Interviewer: Our target is a HicA family addiction module toxin from the Parcubacteria group: MSNDIKHKDLYLKLGNIKRAEEWLKAAETLNLRICGGGKHPYTIRDPKKPDDNGKGSLIAVIQTTLHKTINQKIFKEILKFGIPEEDIWRALDLL

The starting nanobody, numbered sequentially along its chain, is: QVQLAESGGGLVQAGGSLRLSCAASGRISRILTMGWFRQAPGKERDFVAGIQWSTGNTYYADSVKGRFTITRDNYKNTLYLQMDSLKPEDTAVYYCKGLFILGGSGSVVDVWGQGTLVTVSS

How does it sit?

Designer: Every structure and outcome here is a model's prediction, untested by experiment. In CDR1, Arg30 forms a salt bridge with the target's helical Glu28, and Leu32 touches target Leu24. CDR2 reaches the target's Glu28, its strand at Leu32 and Arg33, and its loop residue Pro50. CDR3 spans the target's helix, Tyr42 and glycine loop, Gly36 to Gly38.

Interviewer: What does I101P/G106V/S107P do in CDR3?

Designer: This mutant is expected to be a much weaker binder, with no reliable placement. Ile101 rested against target Lys25, Ser107 hydrogen-bonded to target Arg19, and Gly106 was peripheral. Prolines may distort the loop, but no substitution is isolated.

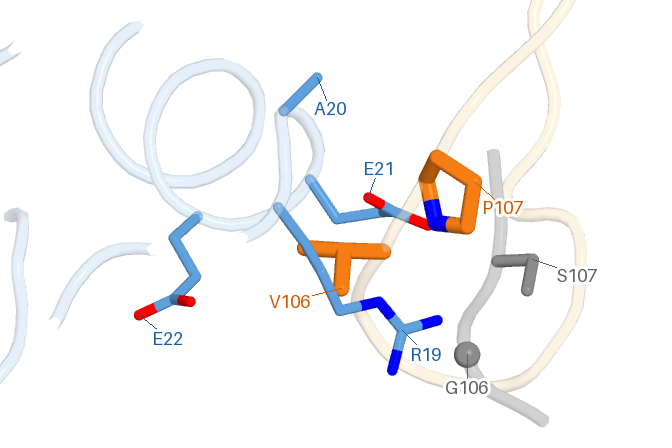
S107P and G106V overlaid on the baseline pose near target Arg19 and Glu21, with old side chains gray, new ones orange and target residues blue. These views use one predicted model apiece and draw its polar contacts as dashes; a bond that most other predictions lack is treated as absent in the text.

Interviewer: And Y59L, in CDR2?

Designer: Expect a far weaker binder. Tyr59 lay against the target's Arg33 and Pro50, and with leucine the model cannot settle on a pose. Greasiness alone apparently cannot replace the flat ring.

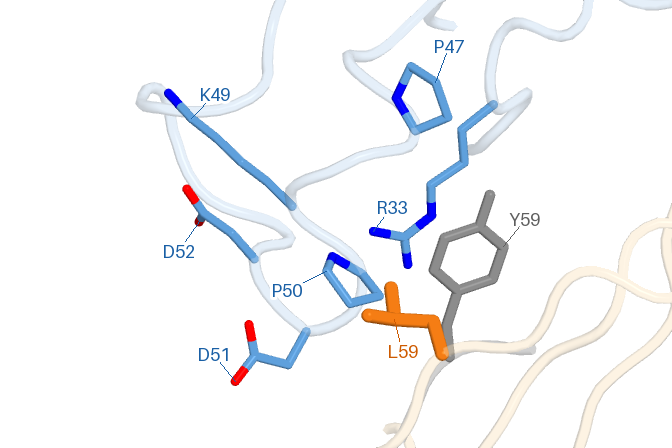
Y59L overlaid on the baseline pose near target Arg33 and Pro50.

Interviewer: What about Y59E?

Designer: Again, a much weaker binder is expected, without a dependable pose. Glutamate could in principle pair with target Arg33, but it gives up the ring and brings negative charge near target Asp51 and Asp52.

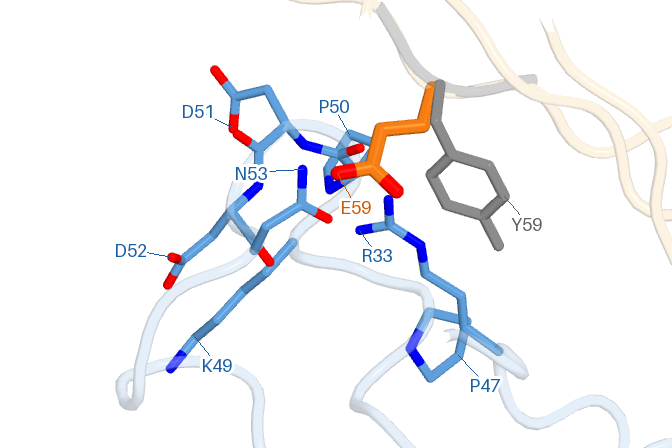
Y59E overlaid on the baseline pose near target Arg33, Asp51 and Asp52.

Interviewer: How does L32R fare in CDR1?

Designer: It is expected to bind far more weakly, and its placement is uncertain. The binder's leucine met target Leu24, a hydrophobic contact that probably tolerates charge poorly.

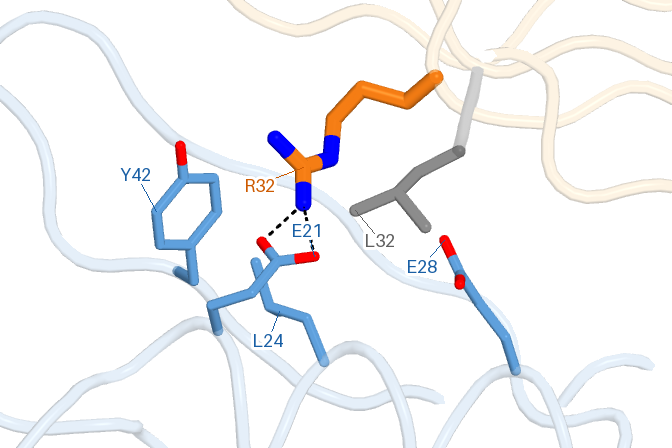
L32R near target Leu24 and Glu28.

Interviewer: And I101V/G106P/S107D?

Designer: The prediction is a much weaker binder, with no trustworthy pose. These substitutions alter the residues meeting target Lys25 and Arg19 and stiffen CDR3 at a glycine, but their effects cannot be separated.

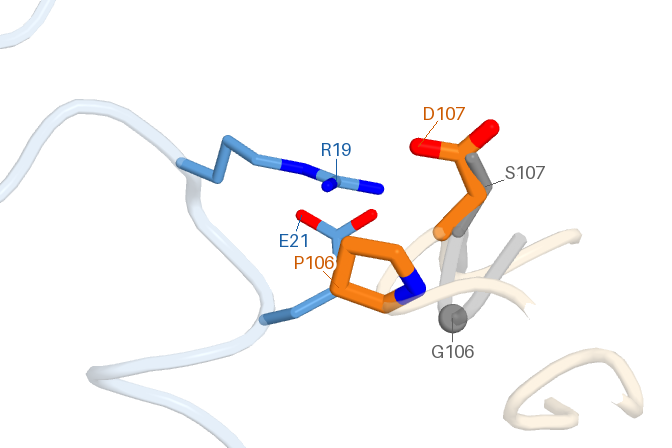
G106P and S107D overlaid on the baseline pose near target Arg19 and Glu21.

Interviewer: What happens with L32F/G103S/V108L?

Designer: It is expected to be a stronger binder and becomes the baseline. Phe32 keeps target Leu24 and adds Lys25, Glu28 and Ile34. Leu108 holds target Leu24 and Tyr42, as valine did, while Ser103 makes no lasting contact. Broader hydrophobic coverage may help, though the credit is shared.

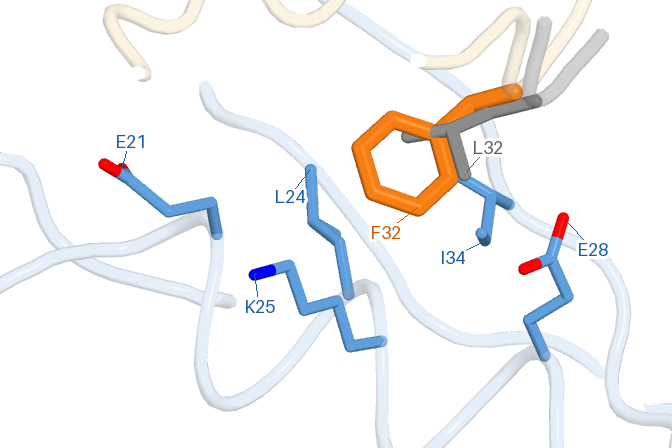
L32F near target Leu24, Lys25, Glu28 and Ile34.

Interviewer: From there, F32V?

Designer: A far weaker binder is expected, with no clear pose. Valine is probably too short to cover the surface around target Leu24 that phenylalanine reached.

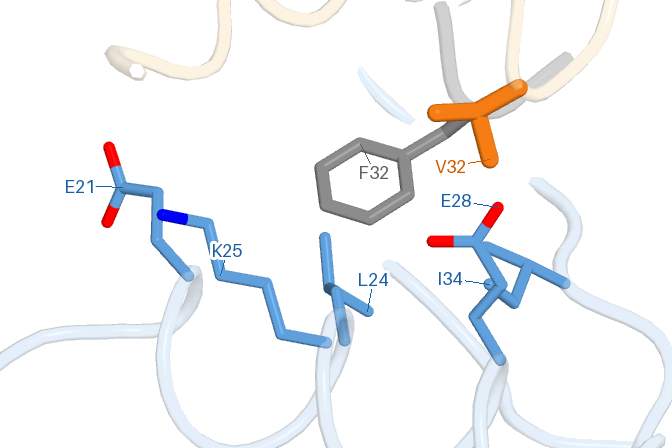
F32V near target Leu24, Lys25 and Ile34.

Interviewer: And Y59K/K97H/I101P?

Designer: This one is expected to be much weaker too, and cannot be placed reliably. It removes the ring against target Arg33 and Pro47, replaces the lysine that hydrogen-bonded to target Gly36's backbone, and puts proline in CDR3. Any could contribute.

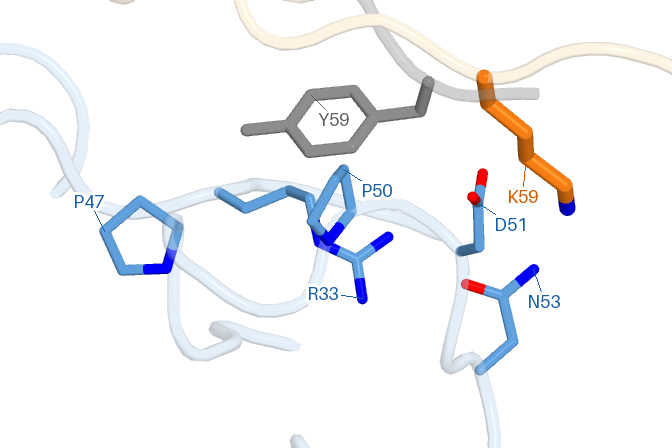
Y59K near target Arg33 and Pro47.

Interviewer: What does S54Y do in CDR2?

Designer: We expect a weaker binder. Tyrosine still touches target Glu28 but lacks serine's hydrogen bond, and Phe32 trades target Glu28 and Ile34 for Glu21. The rigid ring may disturb the neighbouring fit.

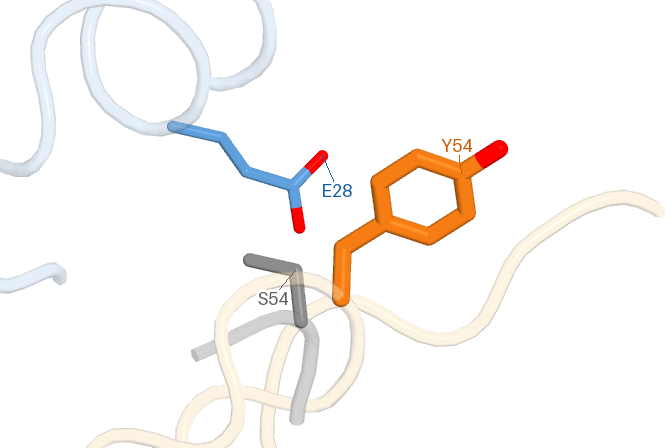
S54Y beside target Glu28.

Interviewer: And I101V alone?

Designer: Predicted binding is about the same, so the baseline stays. Ile101 only grazes target Glu21 and Lys25 in this baseline, and valine makes no consistent contact, so there seems little to lose.

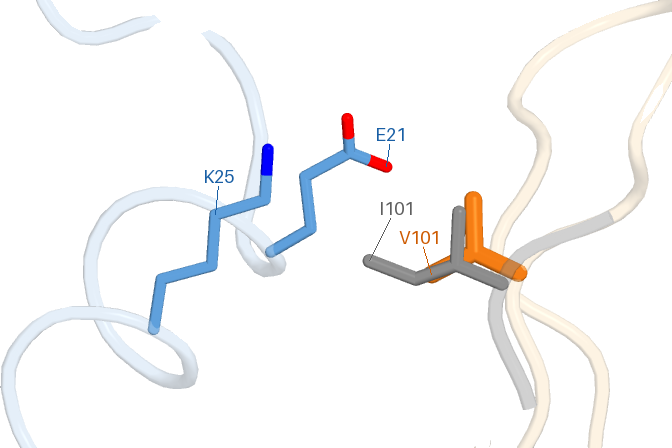
I101V near target Glu21 and Lys25.

Interviewer: What about F32H/S54G/G106L?

Designer: It is expected to be a far weaker binder, lacking a credible pose. Histidine puts a polar ring where phenylalanine covered target Leu24, glycine drops the side chain bonded to target Glu28, and leucine adds bulk to CDR3. Their shares are unknown.

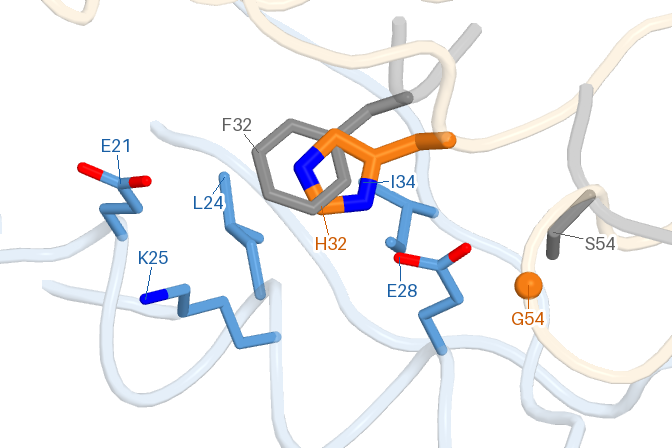
F32H and S54G near target Leu24 and Glu28.

Interviewer: And S54R?

Designer: A stronger binder is expected, and it becomes the baseline. Arginine lies against target Glu28 without serine's hydrogen bond. Opposite charges may help, but no salt bridge appears, so the contacts don't fully explain the gain.

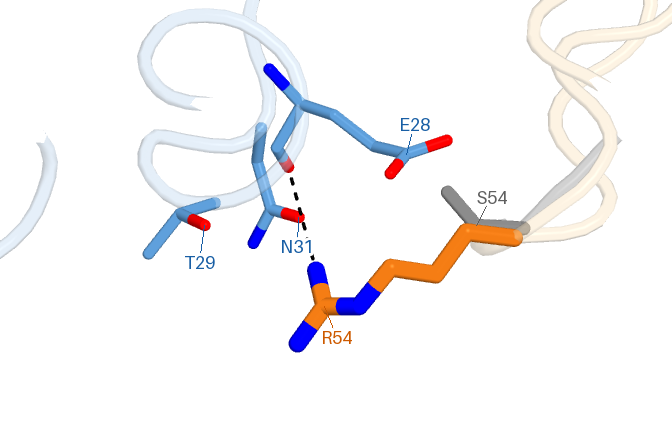
S54R near target Glu28, Thr29 and Asn31.

Interviewer: How about L108Y, in CDR3?

Designer: Expected binding is much weaker, and the pose becomes uncertain. Leu108 nestled against the target's Glu21, Leu24 and Tyr42. That space accepts valine or leucine but may be too tight for tyrosine.

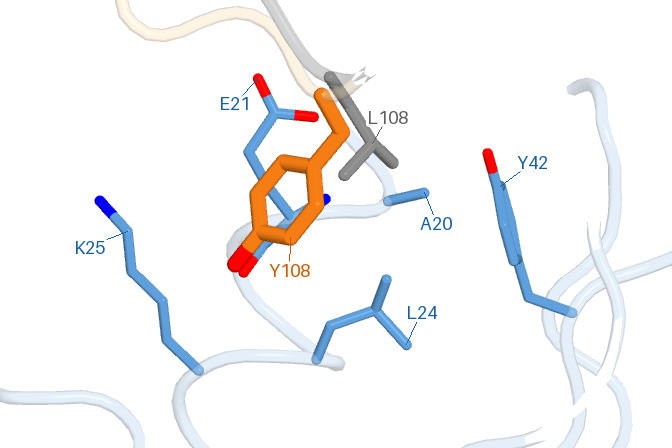
L108Y overlaid on the baseline pose near target Glu21, Leu24 and Tyr42.

Interviewer: And R54K/Y59W/I101Y?

Designer: The model expects a far weaker binder and finds no convincing placement. Lysine keeps the charge near target Glu28, while larger aromatics replace the residues touching target Arg33, Pro47 and Lys25. Crowding is possible, but no single cause is established.

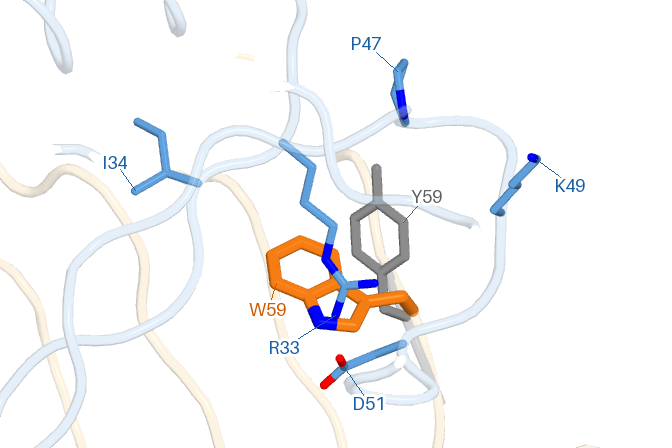
Y59W overlaid on the baseline pose near target Arg33 and Pro47.

Interviewer: What comes of R30L/T55H/D110I?

Designer: It is expected to bind about as well, and the baseline stands. Leu30 gives up the salt bridge to target Glu28 but removes a like charge near target Lys25. His55 bonds to Glu28's backbone and touches target Asn31. Ile110 keeps target Gly37 but loses the hydrogen bonds to Gly38 and Tyr42, and Lys97 loses its bond to target Gly36. Gains and losses may cancel.

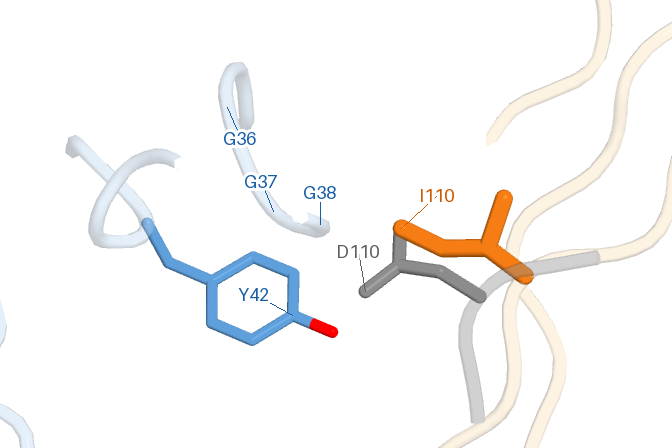
D110I near target Gly37, Gly38 and Tyr42.

Interviewer: And Q52Y, in CDR2?

Designer: That is expected to be a much weaker binder, with no settled pose. Gln52 touched target Arg33 and hydrogen-bonded to target Ile34's backbone. A bulky ring probably cannot reproduce that fit along the strand.

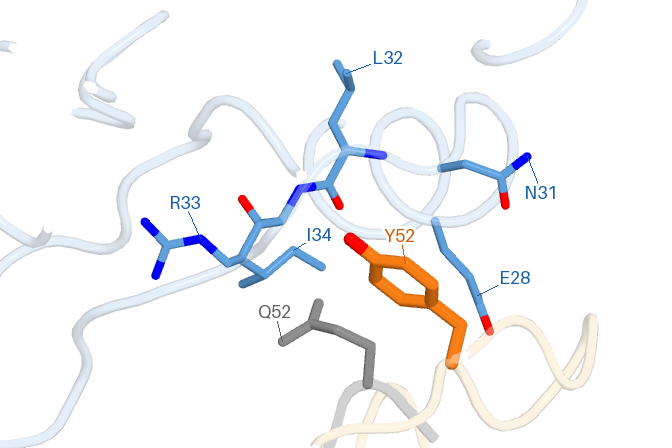
Q52Y near target Leu32, Arg33 and Ile34.

Interviewer: What about F32Y?

Designer: A far weaker binder is expected. Tyrosine keeps target Glu28 but loses Leu24, Lys25 and Ile34, and Arg30 also comes off Lys25. The only addition is a hydroxyl, which suggests this site wants a wholly nonpolar side chain.

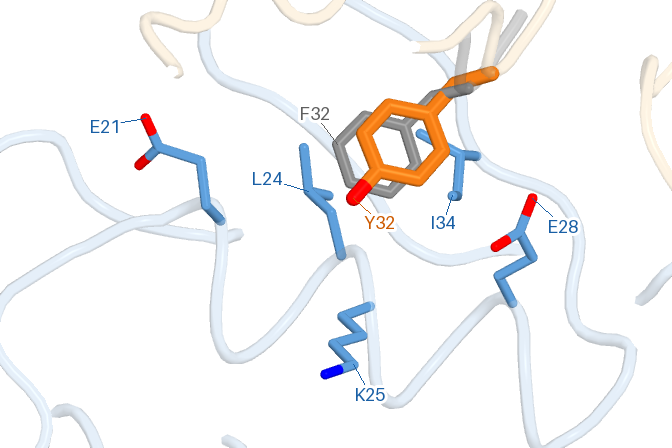
F32Y near target Leu24, Lys25, Glu28 and Ile34.

Interviewer: And R30Y, in CDR1?

Designer: This mutant is expected to be a stronger binder and becomes the baseline. Tyrosine lies against target Lys25 and Glu28, replacing the salt bridge to Glu28 with a hydrogen bond. It plausibly benefits from keeping both contacts without a positive charge beside Lys25.

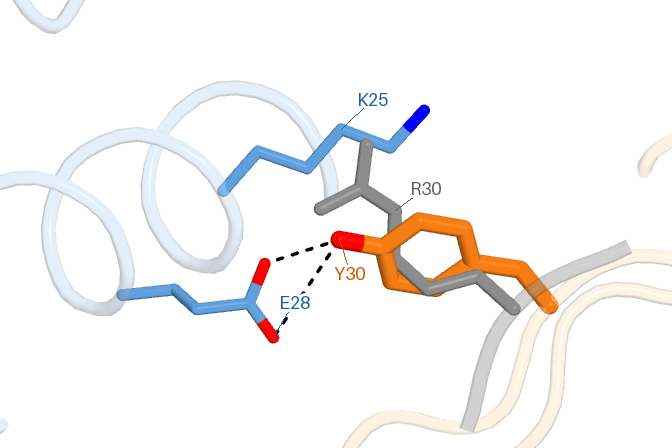
R30Y beside target Lys25 and Glu28.

Interviewer: What does T55N/L99I/D110A do?

Designer: Expect a stronger binder, which is carried forward. Asn55 hydrogen-bonds to target Asn31, which threonine only brushed, and Ile99 keeps leucine's contact with target Tyr42. Ala110 loses the bond to target Gly38 but still touches Gly37 and bonds to Tyr42 through its backbone. No substitution can be credited alone.

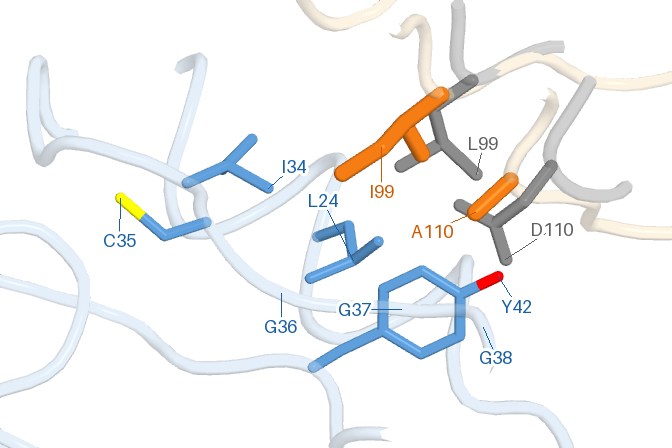
D110A and L99I near target Gly37, Gly38 and Tyr42.

Interviewer: Which design is best overall?

Designer: That last mutant, carrying R30Y/L32F/S54R/T55N/L99I/G103S/V108L/D110A. It is expected to be a much stronger binder than the start, and its interface is confidently predicted.

Its sequence is: QVQLAESGGGLVQAGGSLRLSCAASGRISYIFTMGWFRQAPGKERDFVAGIQWRNGNTYYADSVKGRFTITRDNYKNTLYLQMDSLKPEDTAVYYCKGIFILSGSGSLVAVWGQGTLVTVSS

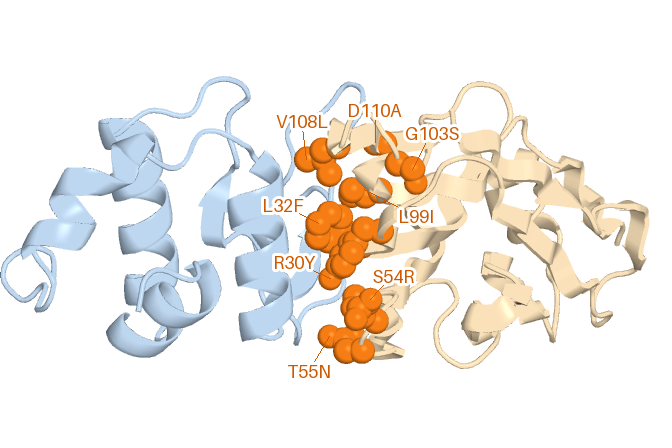
The final complex, with the target pale blue, the binder pale orange and side chains that differ from the start as orange spheres.

Interviewer: So what does this target want from a binder?

Designer: The predictions favor nonpolar coverage of the target's Leu24 and Tyr42: phenylalanine at binder position 32, with medium aliphatic side chains at 99 and 108. Around target Lys25 and Glu28, they favor a neutral, hydrogen-bonding tyrosine at 30 and arginine at 54. Along the strand, they favor keeping the binder's Gln52 for its backbone hydrogen bond and Tyr59 for its ring against target Arg33. The best design also bonds Asn55 to target Asn31 and Lys97 to target Gly36, with a small alanine at 110, though none of these was tested alone.

The predictions argue against valine, arginine or tyrosine at 32, tyrosine at 52, 54 or 108, and leucine or glutamate at 59. Mutants with new CDR3 prolines also fare badly, though always alongside other substitutions.